Substitutions in a nanobody designed against a glutaredoxin domain

The target was a glutaredoxin domain-containing protein from the TACK group, with this sequence: MVTKVKLYVSPQCPRCEVLKKALNEMGVKYDVLDISESDVMADLVMKDIFLTETPALELGNRFFYAEDLFNGDKLLIDKLREILKSKEEG

The starting binder was a nanobody (VHH): EVQLVESGGGLVQPGGSLTLSCAASGFTISDYLMAWYRQAPGKKRELVAFIFPDGITFYMDSVKGRFTISRDNAKNSVYLQMNSLRAEDTAVYYCAAIDLRRRSRSWGQGTLVTVSS

Structure prediction before any mutation:
Amino acid sequence: MVTKVKLYVSPQCPRCEVLKKALNEMGVKYDVLDISESDVMADLVMKDIFLTETPALELGNRFFYAEDLFNGDKLLIDKLREILKSKEEG
Amino acid sequence: EVQLVESGGGLVQPGGSLTLSCAASGFTISDYLMAWYRQAPGKKRELVAFIFPDGITFYMDSVKGRFTISRDNAKNSVYLQMNSLRAEDTAVYYCAAIDLRRRSRSWGQGTLVTVSS
Repeated sequence: MVTKVKLYVSPQCPRCEVLKKALNEMGVKYDVLDISESDVMADLVMKDIFLTETPALELGNRFFYAEDLFNGDKLLIDKLREILKSKEEG
Repeated sequence: EVQLVESGGGLVQPGGSLTLSCAASGFTISDYLMAWYRQAPGKKRELVAFIFPDGITFYMDSVKGRFTISRDNAKNSVYLQMNSLRAEDTAVYYCAAIDLRRRSRSWGQGTLVTVSS
């Protein structure tokens, strides 16, 4: 069973573009969900996920916040690869 | 001290109406996502409705069209208008303030609503 990847973004988010580019280069398919849309934020609230910063990744029942993926503006590429490796092993 | 105090609960017949109030003190609700939850005997606490700082509202399907959440930032209060009440609406109702930035939730003590013939 392929775990769905959801990428949470906001308008004017340079780190979101960095993460998109990395995922695309790795050949990862993902859905983009914009937290400025009230329905997207409401769905997160229903899951007890409280989110103000983007980007964030949801892989199945695991959730990774911006501070899990970035050091400042710099993507933690090795951590991202490790996270995505776990997805493939599921 | 941060406090949320619910009021307005009571005994009501099926088909009746109640208005719940939640007064906040120790903080201002204007930047908070405010919510009503409920817990029926033997069940997990469940979300009922919530309202964003800008006034946009959301409802669980079980109460949509019957319940209305509102906020009055000037009175630092949140309300739940409950119409067409059913026996399955019987629960302790809790007001909650959600701090999206700290990823935390503050609870009131609850107010009991009993819907019974």

Residues are numbered sequentially along each chain, not by an antibody scheme. The site centred on the target's helix from Ser38 to Met46 and the loop after it. The binder's CDR2 and framework Leu47 lay against the helix, while CDR3 reached target Asp48, Phe50, Thr52, Tyr65 and Glu67. Both chains had a Phe50. All structures and binding outcomes here were computed, and none was measured.

The first mutant, Arg103Asn, replaced a CDR3 arginine that packed against target Phe50 and Tyr65, hydrogen-bonded to the backbone of that Phe50 and formed a salt bridge with Glu67. It scored far below the starting sequence and could not be placed reliably on the target. Asparagine, short and neutral, probably could neither span the two rings nor pair with the acid.

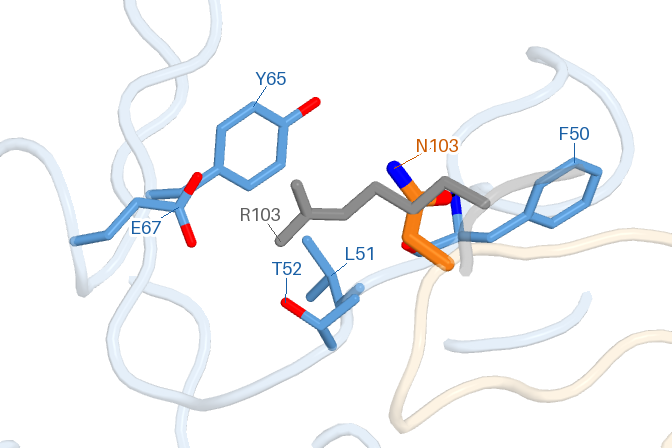
Arg103Asn is shown with the old side chain in gray, the new one in orange, and target Phe50, Tyr65, Glu67 and their neighbours in blue. The close-ups each come from a single predicted structure, whose polar contacts are dashed; only those that persist from model to model count as bonds in the text.

Arg103Val/Ser104Trp changed the same arginine along with a serine that grazed target Phe50. This pair was predicted to bind much worse, and no convincing complex emerged. Hydrophobic bulk apparently did not replace the arginine's reach and charge, though the tryptophan may have added a cost of its own.

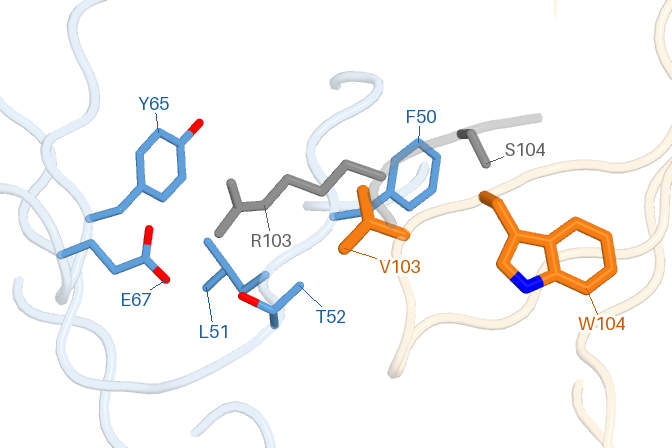
Arg103Val/Ser104Trp is shown near target Phe50, Tyr65 and Glu67.

Phe58Tyr/Arg101Ser altered a CDR2 ring lying on target Ser38, Asp39 and Ala42, and a CDR3 arginine that just brushed target Thr52. The mutant scored above the start and became the parent sequence. Tyr58 hydrogen-bonded to the backbones and side chains of target Ser38 and Asp39 and packed against Asp39, Ala42 and Met46. Binder Phe52 gained contact with Ala42, while Ser101 stayed peripheral. The hydroxyl plausibly suited this polar end of the helix, but neither substitution was tested alone.

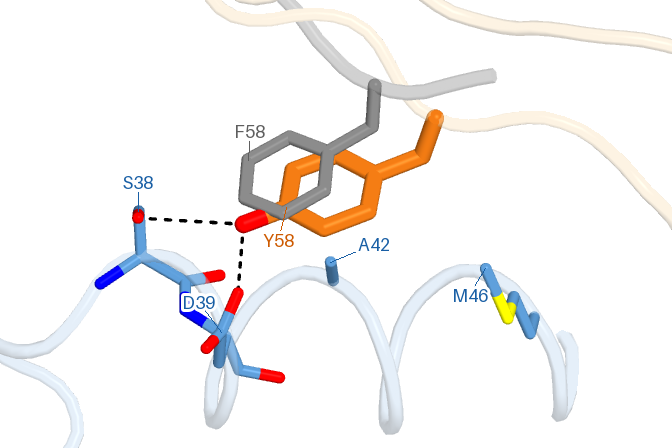
Phe58Tyr is shown with target Ser38, Asp39, Ala42 and Met46.

Tyr58Ile/Tyr59Ile/Ile98Tyr/Arg103Ser replaced that new tyrosine, its neighbour at the edge of target Met46, an isoleucine resting on target Phe50, and the arginine paired with Glu67. The combination was predicted to be very harmful, leaving the binding mode uncertain. Losing Arg103 may have been enough, so little could be concluded about the other substitutions.

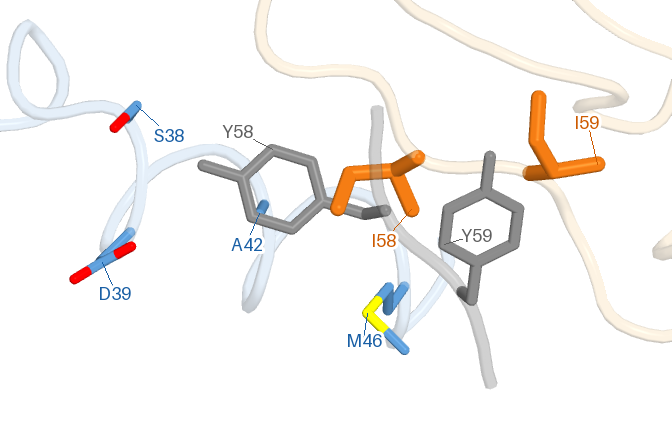
Tyr58Ile/Tyr59Ile is shown beside target Ser38, Asp39, Ala42 and Met46.

Phe52Met exchanged a CDR2 ring that touched target Met41 and Ala42 for a flexible chain. It was predicted to bind better and was carried forward. Met52 kept the Met41 contact, and its neighbours rearranged. Binder Leu47 reached target Ala42, binder Phe50 traded Val45 and Met46 for Met41, and Tyr58 lost its hydrogen bond to the Ser38 backbone. A slimmer, pliable side chain may have let CDR2 settle more comfortably on the helix.

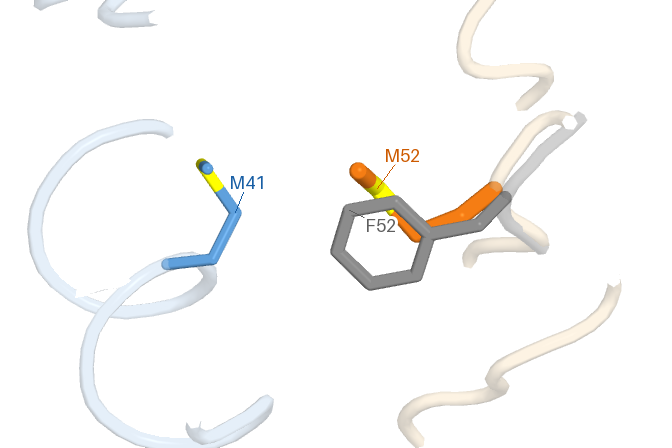
Phe52Met is shown with target Met41, the old binder superposed on the new pose.

Thr57Ile changed a CDR2 residue in marginal contact with target Ser38. It scored about level with the parent sequence and was not kept. The isoleucine was just as marginal, suggesting that this side chain had little to do at the interface.

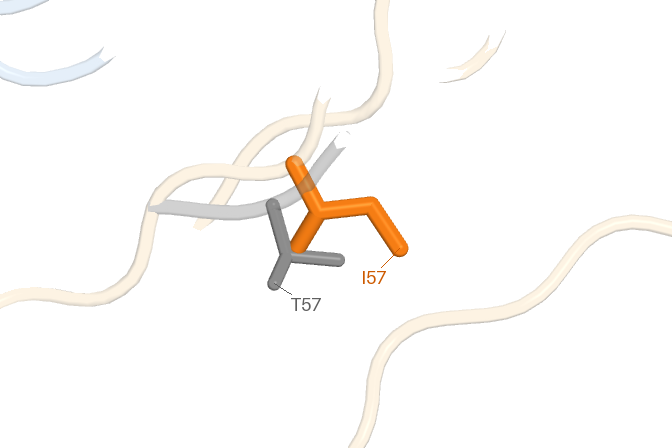
Thr57Ile is shown with no target residue near enough to draw.

Phe50Tyr added a hydroxyl to the binder ring lying over target Met41 and Ala42. The substitution was predicted to be harmless but no improvement, so the parent sequence stood. Tyr50 kept both contacts, packed against target Ser38 and hydrogen-bonded to its backbone, while binder Met52 lost Met41. The gain and loss may have cancelled.

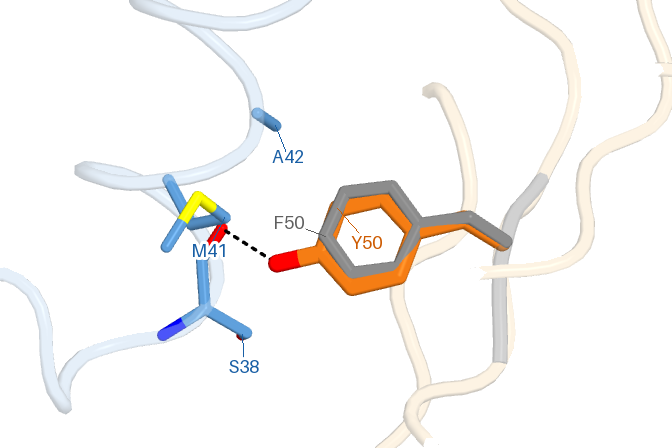
Binder Phe50Tyr is shown with target Ser38, Met41 and Ala42.

Asp54Ser/Ile56Gly/Thr57Ile/Ser104Glu involved the rim of the interface. Asp54 had no persistent contact, Ile56 and Thr57 skimmed target Ser38, and Ser104 skimmed target Phe50. This mutant scored above the parent sequence and replaced it. The Ile57 backbone now hydrogen-bonded to Ser38, binder Met52 packed against that serine, and CDR1 Leu33 reached target Met41, although Leu47 left Ala42. Ser54 and Gly56 made no steady contacts, and Glu104 remained peripheral. Since Thr57Ile alone had been neutral, the other substitutions probably contributed, perhaps by letting CDR2 turn differently.

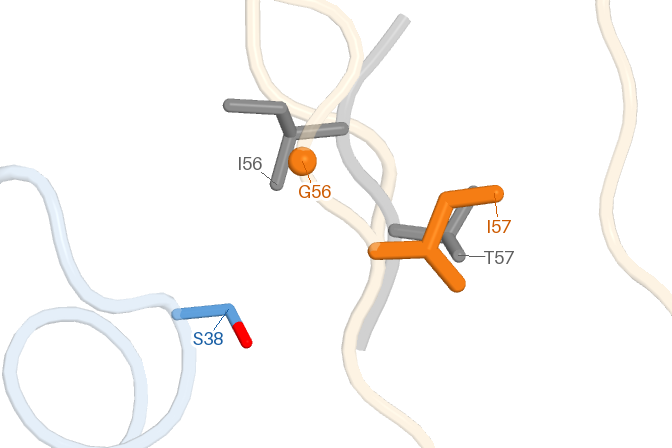
Ile56Gly/Thr57Ile is shown with target Ser38.

Tyr58Ser removed a ring that by now packed against target Ala42 and Met46 without its earlier hydrogen bonds. The mutant was predicted to bind far worse. Serine scarcely reached Ala42, and binder Leu33 lost target Met41. A hydroxyl on a short side chain was apparently no substitute for a broad surface covering the helix.

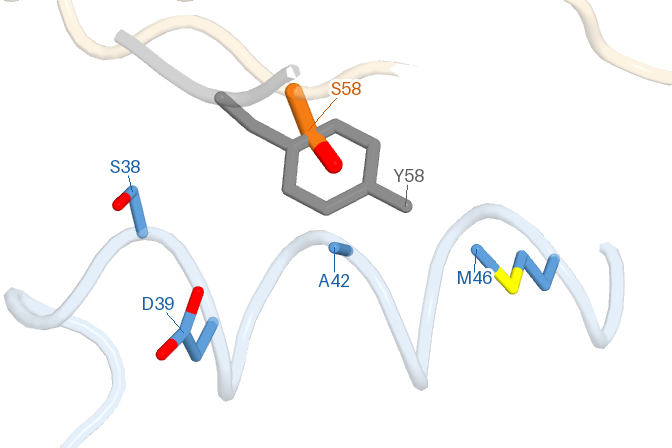
Tyr58Ser is shown against target Ser38, Asp39, Ala42 and Met46.

Tyr58Arg/Ile98Leu changed the same ring and the CDR3 isoleucine on target Phe50. It scored far below the parent sequence, with no dependable pose. A charged side chain probably suited the nonpolar Ala42 and Met46 patch poorly, although the leucine's share was not separated.

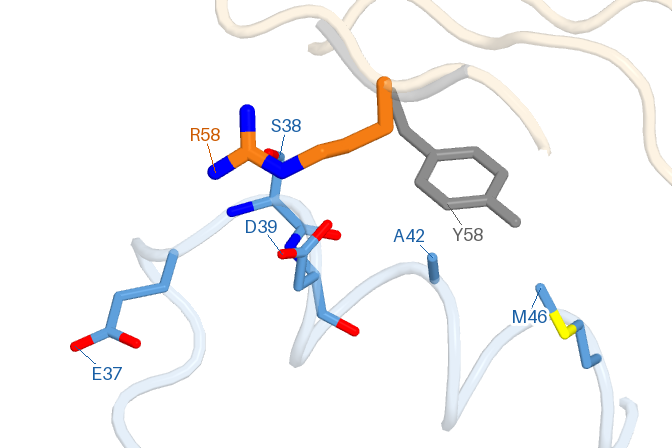
Tyr58Arg is overlaid on the earlier pose, near target Glu37, Ser38, Asp39, Ala42 and Met46.

Phe50Leu/Ile98Leu combined that CDR3 substitution with replacement of the binder ring now spanning target Ser38, Met41 and Ala42. Together they were predicted to be harmful. Leu50 held only Ala42, while Leu98 kept target Phe50 and added Val45. Binder Leu47 and Met52 also picked up target Ala42 and Ser36, respectively. These gains may not have repaid the lost aromatic packing, but either substitution could have contributed.

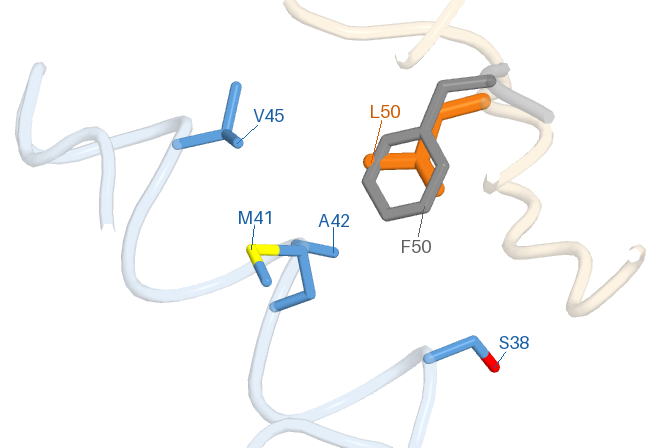
Binder Phe50Leu is shown with target Ser38, Met41, Ala42 and Val45.

Tyr58Ala/Ile98Pro/Leu100Arg/Arg105Leu touched both halves of the interface. Besides Tyr58 and Ile98, it replaced Leu100, which lay against target Met41, Phe50 and Thr52, and Arg105, which paired with target Asp48 and leaned on the same Phe50. The mutant was predicted to bind much worse, and its placement was unresolved. Lost packing, a lost salt bridge and a proline constraining CDR3 were all plausible causes.

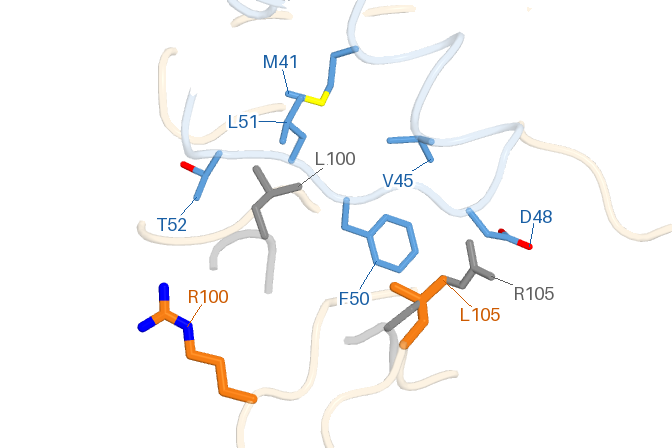
Leu100Arg/Arg105Leu is overlaid on the earlier pose, with target residues including Met41, Asp48, Phe50 and Thr52.

Phe50Thr put a small polar residue in place of the binder ring on target Ser38, Met41 and Ala42. It scored below the parent sequence. Thr50 made no lasting contact, although binder Leu47, Tyr58 and Ile98 gained target Ala42, Asp39 and Val45, respectively. Taken with the tyrosine and leucine mutants, this suggested that an aromatic ring best filled the space over the helix.

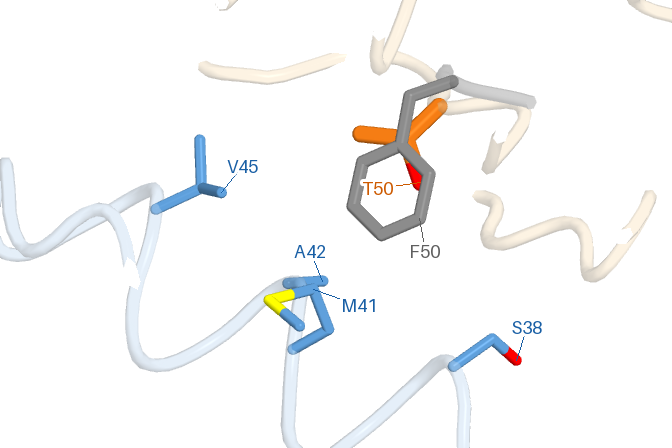
Binder Phe50Thr is shown beside target Ser38, Met41, Ala42 and Val45.

Phe50Leu/Ile98Trp/Arg103Lys/Arg105Phe replaced that ring again, together with three residues around target Phe50, including the arginines paired with Glu67 and Asp48. The set was predicted to be strongly harmful and gave no trustworthy complex. Keeping a positive charge at binder position 103 was not sufficient here. Crowding by the new aromatics or loss of the Asp48 pairing may have contributed.

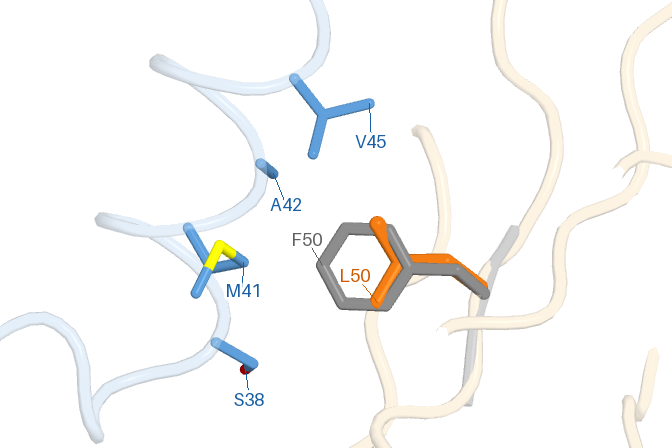
Binder Phe50Leu is overlaid on the earlier pose, with target Ser38, Met41, Ala42 and Val45.

Met52Gly/Tyr58Pro changed the methionine on target Ser38 and Met41 and the tyrosine on Ala42 and Met46. It scored far below the parent sequence. The Gly52 backbone hydrogen-bonded to Ser38, but Pro58 had no stable contact, binder Ile57 lost its bond to Ser38, and Leu100 lost Met41. The pair probably stripped packing from CDR2 and may have altered its backbone too.

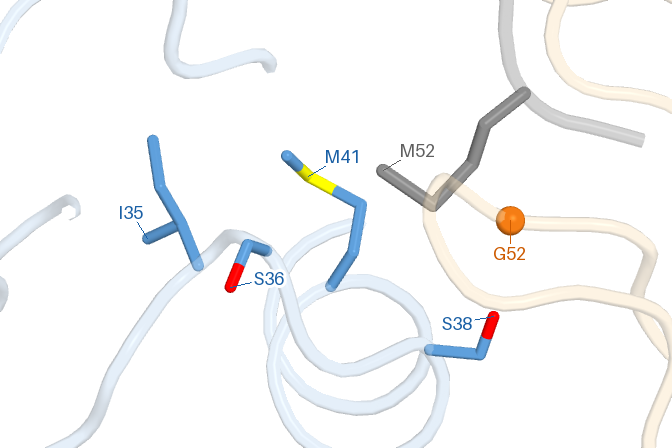
Met52Gly is shown with target Ile35, Ser36, Ser38 and Met41.

Met52Tyr/Leu100Val enlarged that methionine and shortened the leucine on target Met41, Phe50 and Thr52. This mutant was predicted to bind far worse, with no pose firm enough to read contacts from. A poorly fitting ring would agree with the earlier preference for methionine over phenylalanine, but valine may also have fallen short of the target.

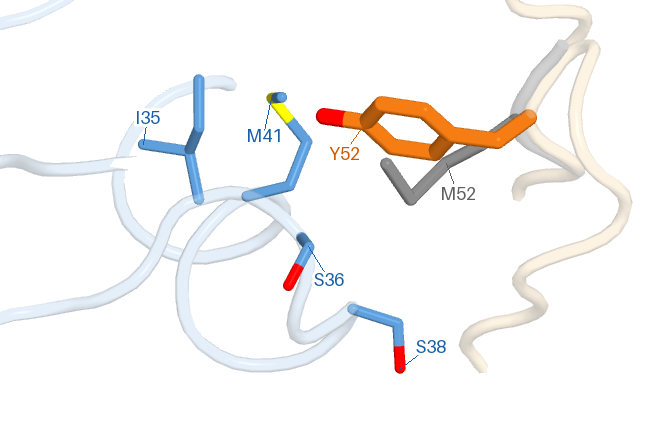
Met52Tyr is overlaid on the earlier pose, near target Ile35, Ser36, Ser38 and Met41.

Tyr58Phe/Arg102Gly removed the hydroxyl from the ring on target Ala42 and Met46, along with a CDR3 side chain that had no regular partner. It scored about the same as the parent sequence, which was retained. Phe58 kept both contacts, and Gly102 remained unengaged. In this background, the ring seemed to matter more than its hydroxyl.

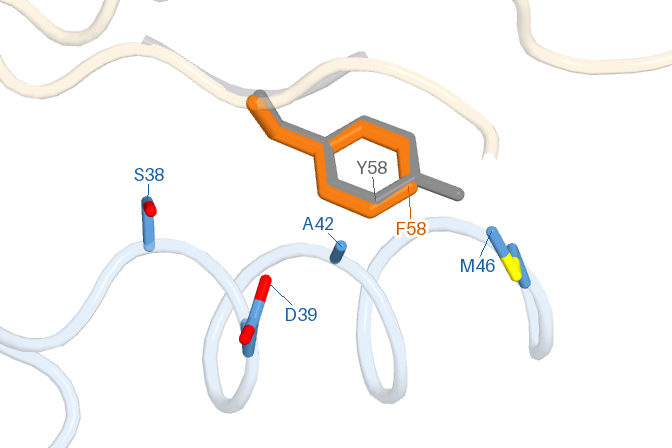
Tyr58Phe is shown with target Ser38, Asp39, Ala42 and Met46.

The best design overall carried Phe52Met/Asp54Ser/Ile56Gly/Thr57Ile/Phe58Tyr/Arg101Ser/Ser104Glu. It was predicted to bind far better than the start, with a confidently modelled interface.

Its sequence was: EVQLVESGGGLVQPGGSLTLSCAASGFTISDYLMAWYRQAPGKKRELVAFIMPSGGIYYMDSVKGRFTISRDNAKNSVYLQMNSLRAEDTAVYYCAAIDLSRRERSWGQGTLVTVSS

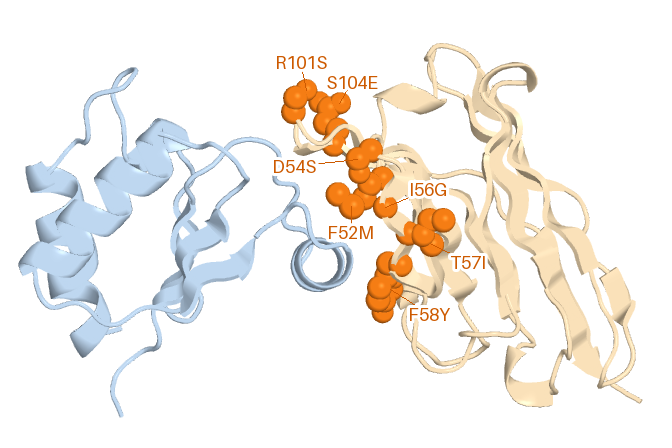
The final complex is shown with the target in pale blue, the binder in pale orange and side chains that differ from the start as orange spheres.

On the target helix, the predictions favored covering Met41, Ala42 and Met46 with nonpolar side chains: phenylalanine or tyrosine at binder positions 50 and 58 and a flexible methionine at 52, flanked by Leu33 and Leu47. The best design also offered target Ser38 a backbone hydrogen bond from position 57.

Around target Phe50, they favored keeping aliphatic Ile98 and Leu100 on the binder, with Arg103 and Arg105 packing against the ring and pairing with target Glu67 and Asp48. The case was clearest for Arg103, since the others changed only in combination. The predictions argued against small side chains at binder positions 50 and 58, a ring at 52, and giving up the long, charged arginine at 103.